Nanobody substitutions against a helical surface of YhbY

The nanobody covered a surface of the bacterial ribosome assembly RNA-binding protein YhbY formed by two helical stretches and nearby loops. The structures and outcomes described here were computed from a model, so they are plausible but have not been confirmed by measurement.

Target sequence: MAPLAGFQRKYLRGIAHHMRPVVTIGKEGLSPSVLGAVETALDAHELIKVKFADFKEKEQKHEIASRIETGAHCEVVGMIGHVVLFFRQQPDPERRKVQLPGRMD

Starting nanobody sequence: QVQLVESGGGMVQPGGSLRLSCAASGFTFSKVGMSWVRRAPGKGPEWVSYINKWGDFTLYADSVKGRFTISRDNAKNTLYLQMNSLKPEDTALYYCAREDSTTGELDYWGQGTQVTVSS

Predicted structure:
């Protein structure tokens, strides 16, 4: 997966503004169930919100998000409060639901 | 018809090793994450380990970290669990289990293979 450019990340955050979280991470943190739900949601939607249901320190949230990036081959595009946005583009262009803005050079 | 067939169980002394295999058929093995789950006598199921569909990310229960290694061979549709430094408390029926493609929960598992670690 190619890294997202800054303008692409900004675009993704913009279209995600009114989205609802599709996965919730509880007190136990990252589990097979959470990762499986994230994988399914990314495959269906490409762009998803994940919510932390209980208090966690900023470093804990970043660590869990980083492990999700590794475990689901996706990229964090934003974190606001207790919500993290993840993006993974479908490899098949015909299955893509999110149209990333392109570079002009 | 999803089929998961575990093998490789047996009796072993404490400190010994076993390698479990799980042959998968009836679904696209390379598109789903897989887990090992165990059930000790008189107890409910306990999740043991997870591997993602690409085979490059793993999770382990604290009770087995450093001793067990999950792996998969997507070309052979086979999941593995290498178990080292076995303890009596590892005695259980071991199942391989498939991630539900809709929910991410474990939705299907095989008949299991018995691992017995006798003191």
């Amino acid at each position: 997966m190619a890294p997202l450019a800054g303008f692409q990340r900004k675009y993704l955050r913009g279209i995600a503004h009114h989205m609802r979280p599709v996965v919730t991470i509880g007190k136990e943190g990252l589990s097979p169930s959470v990762l499986g739900a994230v994988e399914t949601a990314l495959d269906a939607h490409e762009l998803i919100k994940v919510k932390f249901a209980d208090f966690k320190e900023k470093e804990q949230k970043h660590e869990i998000a980083s492990r999700i990036e590794t475990g689901a081959h996706c990229e964090v595009v934003g974190m606001i409060g207790h919500v993290v946005l993840f993006f993974r583009q479908q490899p098949d262009p015909e299955r893509r639901k999110v149209q990333l803005p392109g570079r002009m050079d | 018809q999803v089929q998961l067939v575990e093998s490789g169980g047996g009796m072993v002394q404490p400190g010994g090793s076993l390698r479990l295999s799980c042959a998968a058929s009836g679904f696209t093995f390379s598109k789903v994450g897989m887990s090992w789950v165990r059930r000790a006598p008189g107890k409910g199921p306990e999740w043991v380990s997870y591997i993602n569909k690409w085979g490059d990310f793993t999770l382990y229960a604290d009770s087995v970290k450093g001793r067990f290694t999950i792996s998969r061979d997507n070309a052979k549709n086979t999941l593995y669990l290498q178990m080292n430094s076995l303890k009596p408390e590892d005695t259980a029926l071991y199942y391989c289990a498939r991630e539900d493609s809709t929910t991410g929960e474990l939705d299907y598992w095989g008949q299991g293979t018995q691992v017995t670690v006798s003191s």

Residues are numbered sequentially along each chain, not by an antibody scheme. On the target, one helical stretch presented P32, S33, L35, G36, E39 and T40. The other presented R67, T70, G71 and A72, and led into a loop at H73. The nanobody's CDR2 spanned both, while its framework W47 rested on target P32 and its CDR3 made hydrogen bonds along the first stretch. Each candidate carried one substitution and was compared with the running best, initially the starting nanobody.

D56->F, in CDR2, was predicted to impair binding severely. The aspartate had formed a hydrogen bond with target H73, and with phenylalanine the nanobody could not be placed reliably on the target. A phenyl ring cannot make that bond, which may explain the loss.

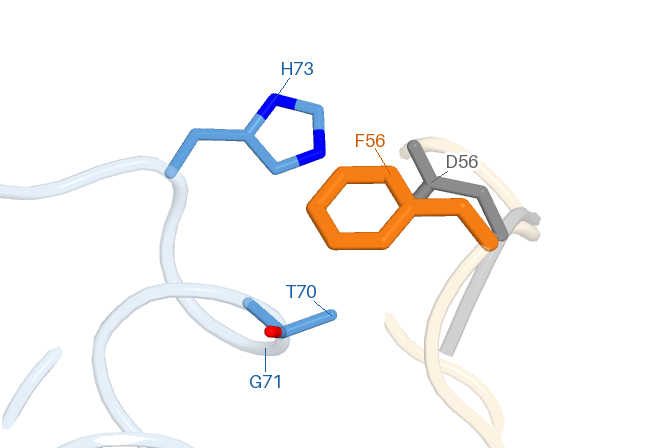
D56->F laid onto the earlier pose, with the old side chain in gray, the new one in orange and target T70, G71 and H73 in blue. In every panel, a dashed line is a polar contact in that particular model; the text counts only contacts that most of the models share.

W54->L, also in CDR2, was expected to reduce affinity sharply. Tryptophan had lain against target A72 and H73, whereas the leucine candidate had no dependable pose. Leucine is also hydrophobic, so the broad, flat indole ring probably mattered.

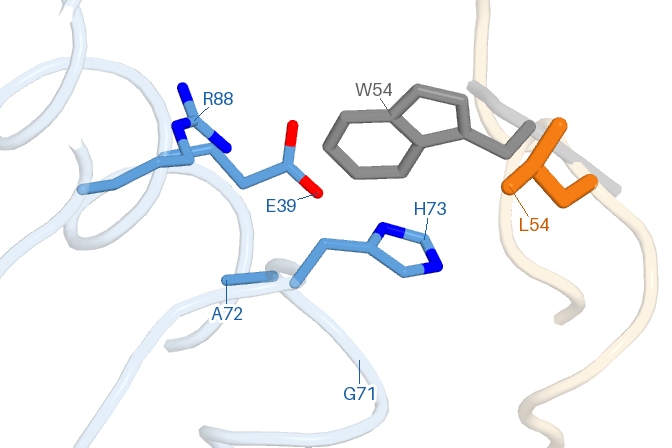
W54->L with target E39, G71, A72, H73 and R88.

G33->A, in the nanobody's CDR1, was predicted to improve binding. Neither residue made steady contact with the target, so the contacts did not explain the gain. Alanine restricts the backbone more than glycine does and may have steadied the loop. This candidate became the running best.

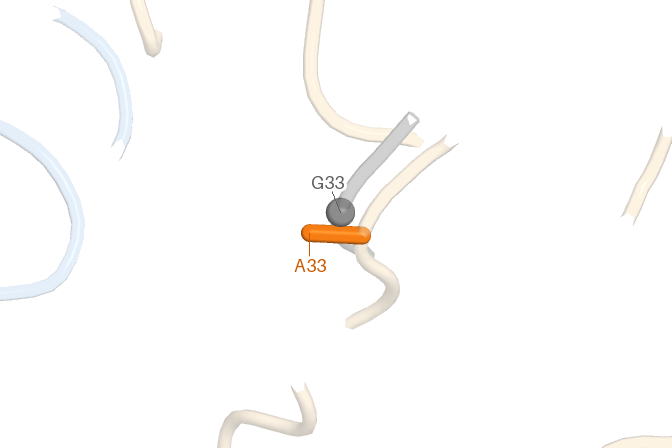
G33->A, with no target residue close enough to be drawn.

With F57->R in CDR2, the next candidate was expected to lose much of its affinity. Phenylalanine had bridged the two stretches, touching target L30 and L35 on one side and R67, T70 and G71 on the other. Arginine left the binding mode uncertain. Its charge was probably ill suited to a partly hydrophobic patch that already held a positive residue.

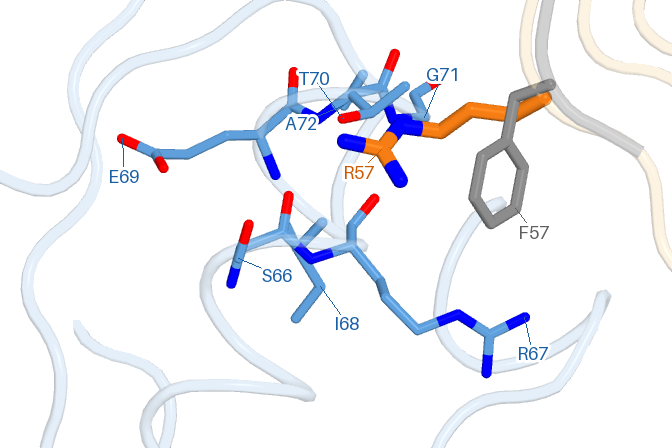
F57->R laid onto the earlier pose, with target residues S66 through A72.

W54->R was predicted to impair binding greatly. The tryptophan's packing against target A72 and H73 gave way to a poorly defined complex. Arginine has a flat end group but lacks the indole's wide nonpolar face, and its charge may have been unwelcome near target R88.

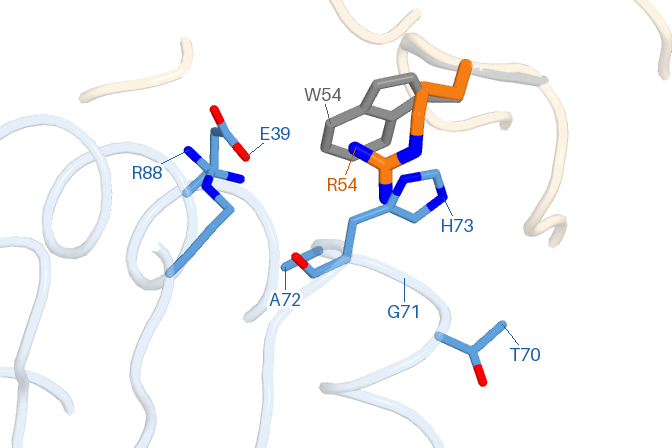
W54->R laid onto the earlier pose, with target E39, T70 through H73, and R88.

For N52->H in CDR2, the prediction was a large drop in affinity. Asparagine had made a hydrogen bond to the backbone of target G71, and no trustworthy pose emerged with histidine. Histidine can form hydrogen bonds too, but a backbone partner has little freedom to adjust, so the bulkier ring may have had the wrong geometry.

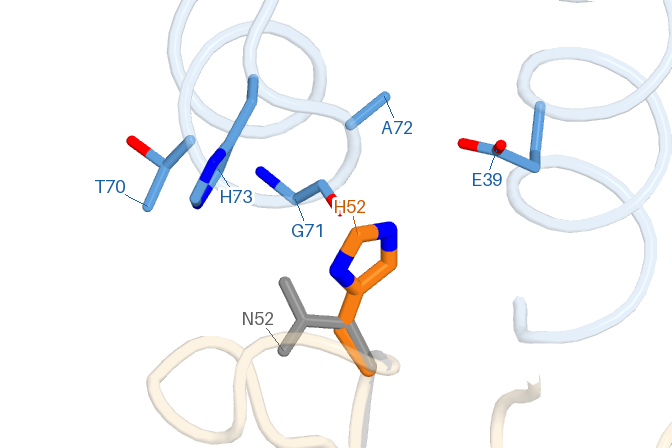
N52->H laid onto the earlier pose, with target E39 and T70 through H73.

At the adjacent position, K53->N was expected to reduce affinity markedly. Lysine had formed a salt bridge with target E39, despite lying near the positive target R88. The asparagine candidate could not be positioned with confidence. Losing the salt bridge apparently outweighed any relief from repulsion.

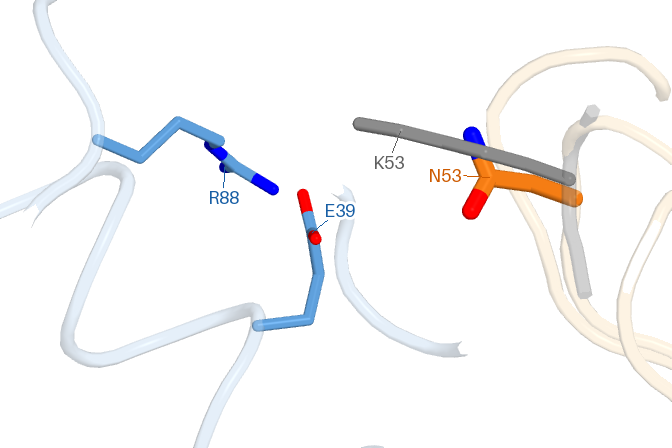
K53->N with target E39 and R88.

F57->L was predicted to weaken binding severely. The ring's contacts across the target patch from L30 to G71 were replaced by no reliable arrangement. Since both leucine and arginine fared badly here, the site seemed to need aromatic size and shape as well as nonpolar character.

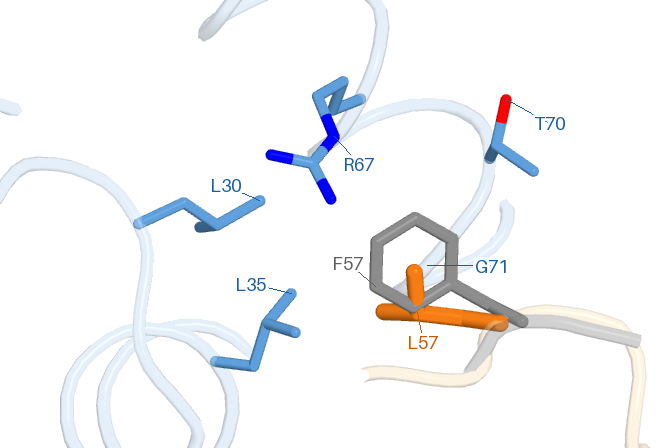
F57->L laid onto the earlier pose, with target L30, L35, R67, T70 and G71.

Y50->T, in CDR2, brought a steep fall in expected affinity. Tyrosine had covered target P32 and L35, while threonine left the pose in doubt. Aromatic rings pack well against proline, and the short threonine probably could not reach this surface. The running best still carried only G33->A.

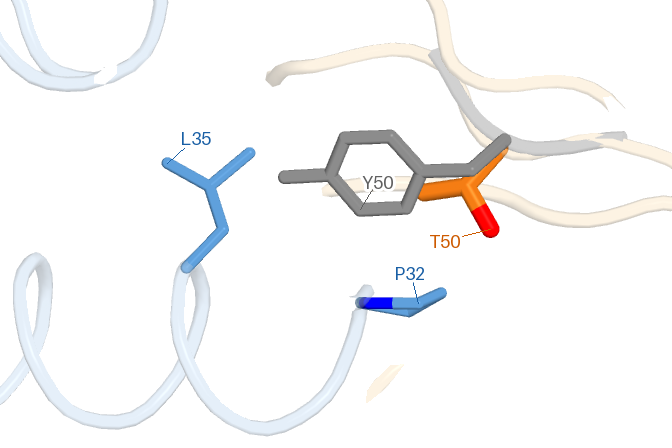
Y50->T with target P32 and L35.

In CDR3, E99->Q was expected to enhance affinity. The glutamate, hydrogen-bonded to the backbone of target G36 in the starting design, only grazed P32 and G36 in the running best. Glutamine formed a hydrogen bond to the backbone of P32. Its amide can donate to a carbonyl oxygen, as a charged carboxylate cannot, and a neutral group costs less to shield from water. Either effect could have helped, and E99->Q joined G33->A in the running best.

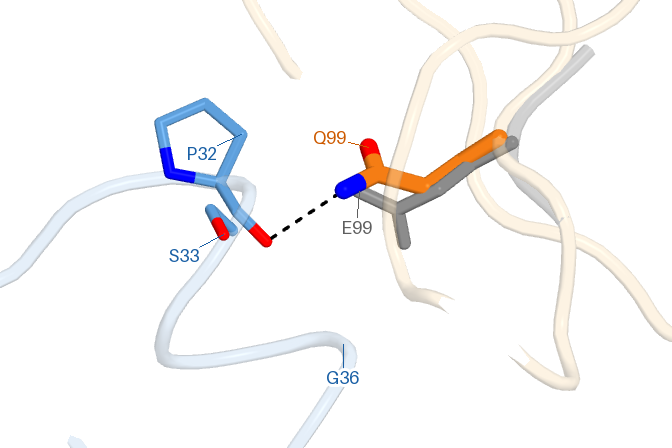
E99->Q with target P32, S33 and G36.

W54->R was tried again on this new background and was predicted to impair binding heavily. Tryptophan had still rested on target A72 and H73, and arginine again yielded no credible pose. The change in CDR3 evidently did not compensate for losing the indole.

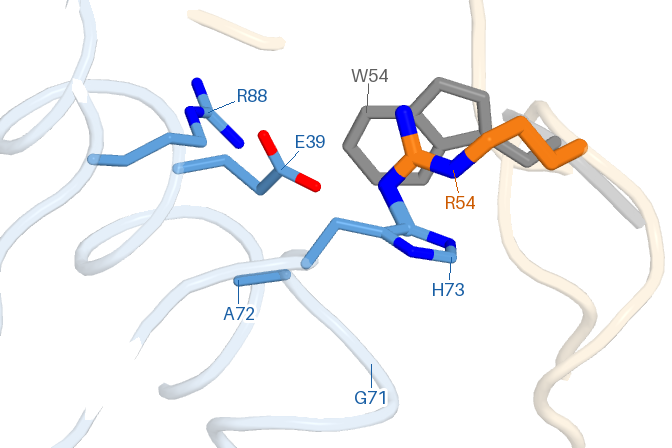
W54->R with target E39, G71, A72, H73 and R88.

L59->I, in CDR2, was expected to reduce affinity. Leucine had touched target S31 and P32, but isoleucine kept only the contact with P32. The two are isomers, and branching closer to the backbone probably drew the side chain away from S31.

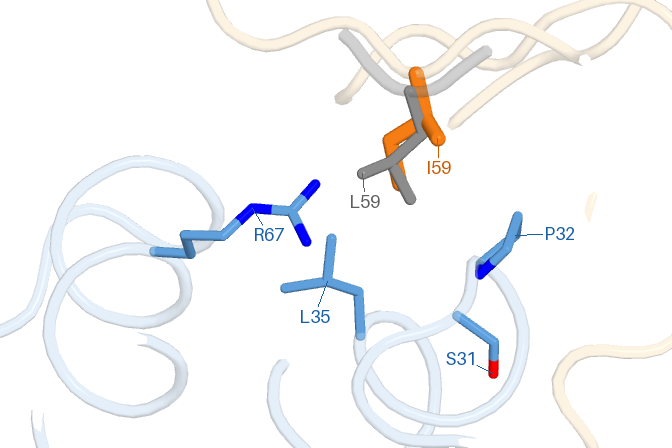
L59->I with target S31, P32, L35 and R67.

The CDR3 substitution S101->Y was predicted to impair binding. Both residues made a hydrogen bond to target T40 through their own backbone, so the contacts did not account for the difference. Tyrosine added bulk without gaining any steady interaction.

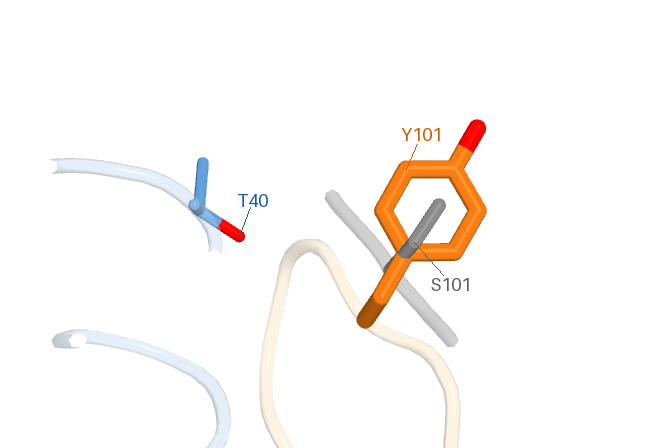
S101->Y with target T40.

K53->R left predicted binding essentially unchanged. Arginine kept the salt bridge to target E39, packed against that residue and also paired with target D43, while remaining near the like charge of R88. Taken with the asparagine result, this suggested that positive charge was what mattered and that extra contacts need not bring a net gain. The running best kept lysine.

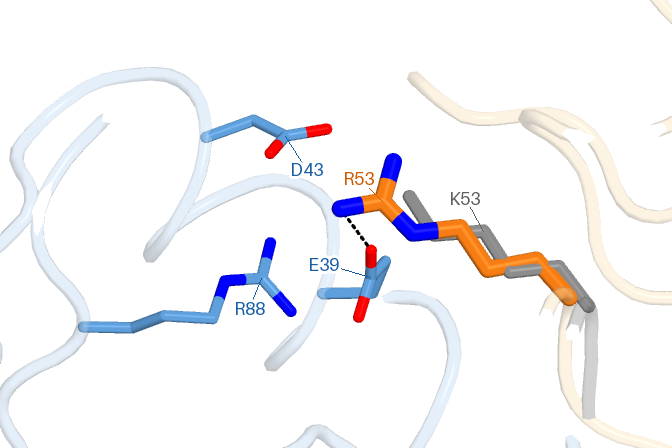
K53->R with target E39, D43 and R88.

N52->L was expected to reduce affinity drastically. Leucine is close to asparagine in size, but its side chain cannot make the hydrogen bond to the backbone of target G71, and the candidate found no convincing placement. Together with the histidine result, this pointed to a need for a group both compact and polar.

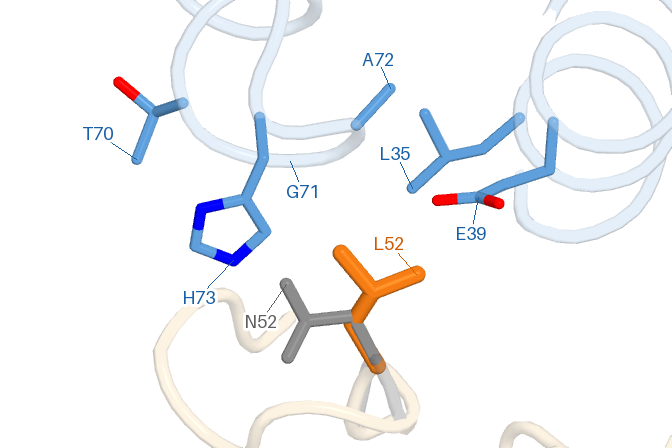
N52->L with target L35, E39 and T70 through H73.

S35->R, in the nanobody's CDR1, was predicted to improve binding. Serine had made no steady contact, whereas arginine reached target P32 and packed against it. Elsewhere, nanobody L59 gained contact with target L35, and the backbone of nanobody G104 formed a hydrogen bond with target T40. Arginine made no salt bridge with the target, so the benefit may have come from its reach and a small resettling of the interface. The substitution was kept.

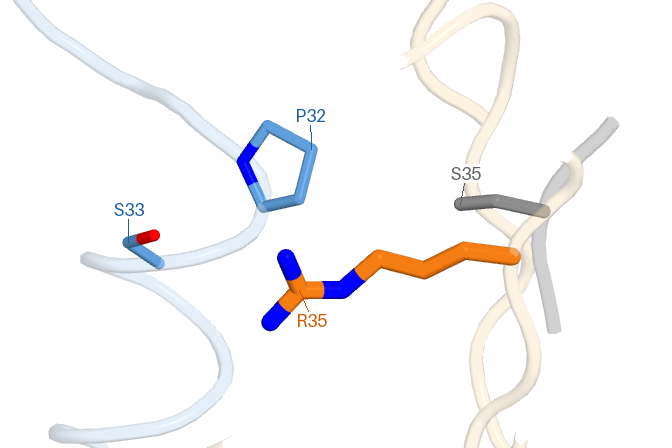
S35->R with target P32 and S33.

The best design overall combined G33->A, S35->R and E99->Q. It was predicted to bind far better than the starting nanobody, and its interface was modelled with confidence.

Final nanobody sequence: QVQLVESGGGMVQPGGSLRLSCAASGFTFSKVAMRWVRRAPGKGPEWVSYINKWGDFTLYADSVKGRFTISRDNAKNTLYLQMNSLKPEDTALYYCARQDSTTGELDYWGQGTQVTVSS

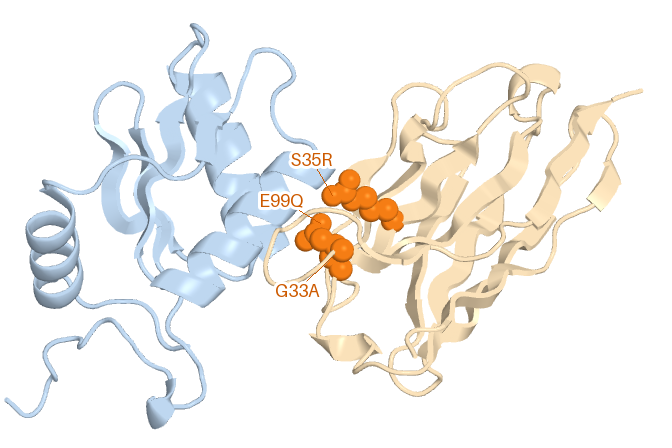
The whole final complex, with the target in pale blue, the nanobody in pale orange and its substituted side chains A33, R35 and Q99 as orange spheres.

Against this surface of YhbY, the predictions favored an interface carried by CDR2 and its large aromatic side chains: Y50 on target P32 and L35, W54 on target A72 and H73, and F57 between the helical stretches. Around them, they favored a compact amide at nanobody position 52 for the backbone of target G71, lysine or arginine at 53 for target E39, a small hydrogen-bonding aspartate at 56 for target H73, and leucine over isoleucine at 59.

Outside CDR2, the predictions preferred alanine at nanobody position 33, a long arginine at 35 that joined W47 on target P32, and neutral glutamine at 99, although its hydrogen bond was not among the final design's contacts. They argued against replacing the CDR2 aromatics with smaller or charged residues, putting nonpolar or bulky groups in place of N52 or D56, removing the charge at 53, and adding a large ring at 101, where the backbone made the contact.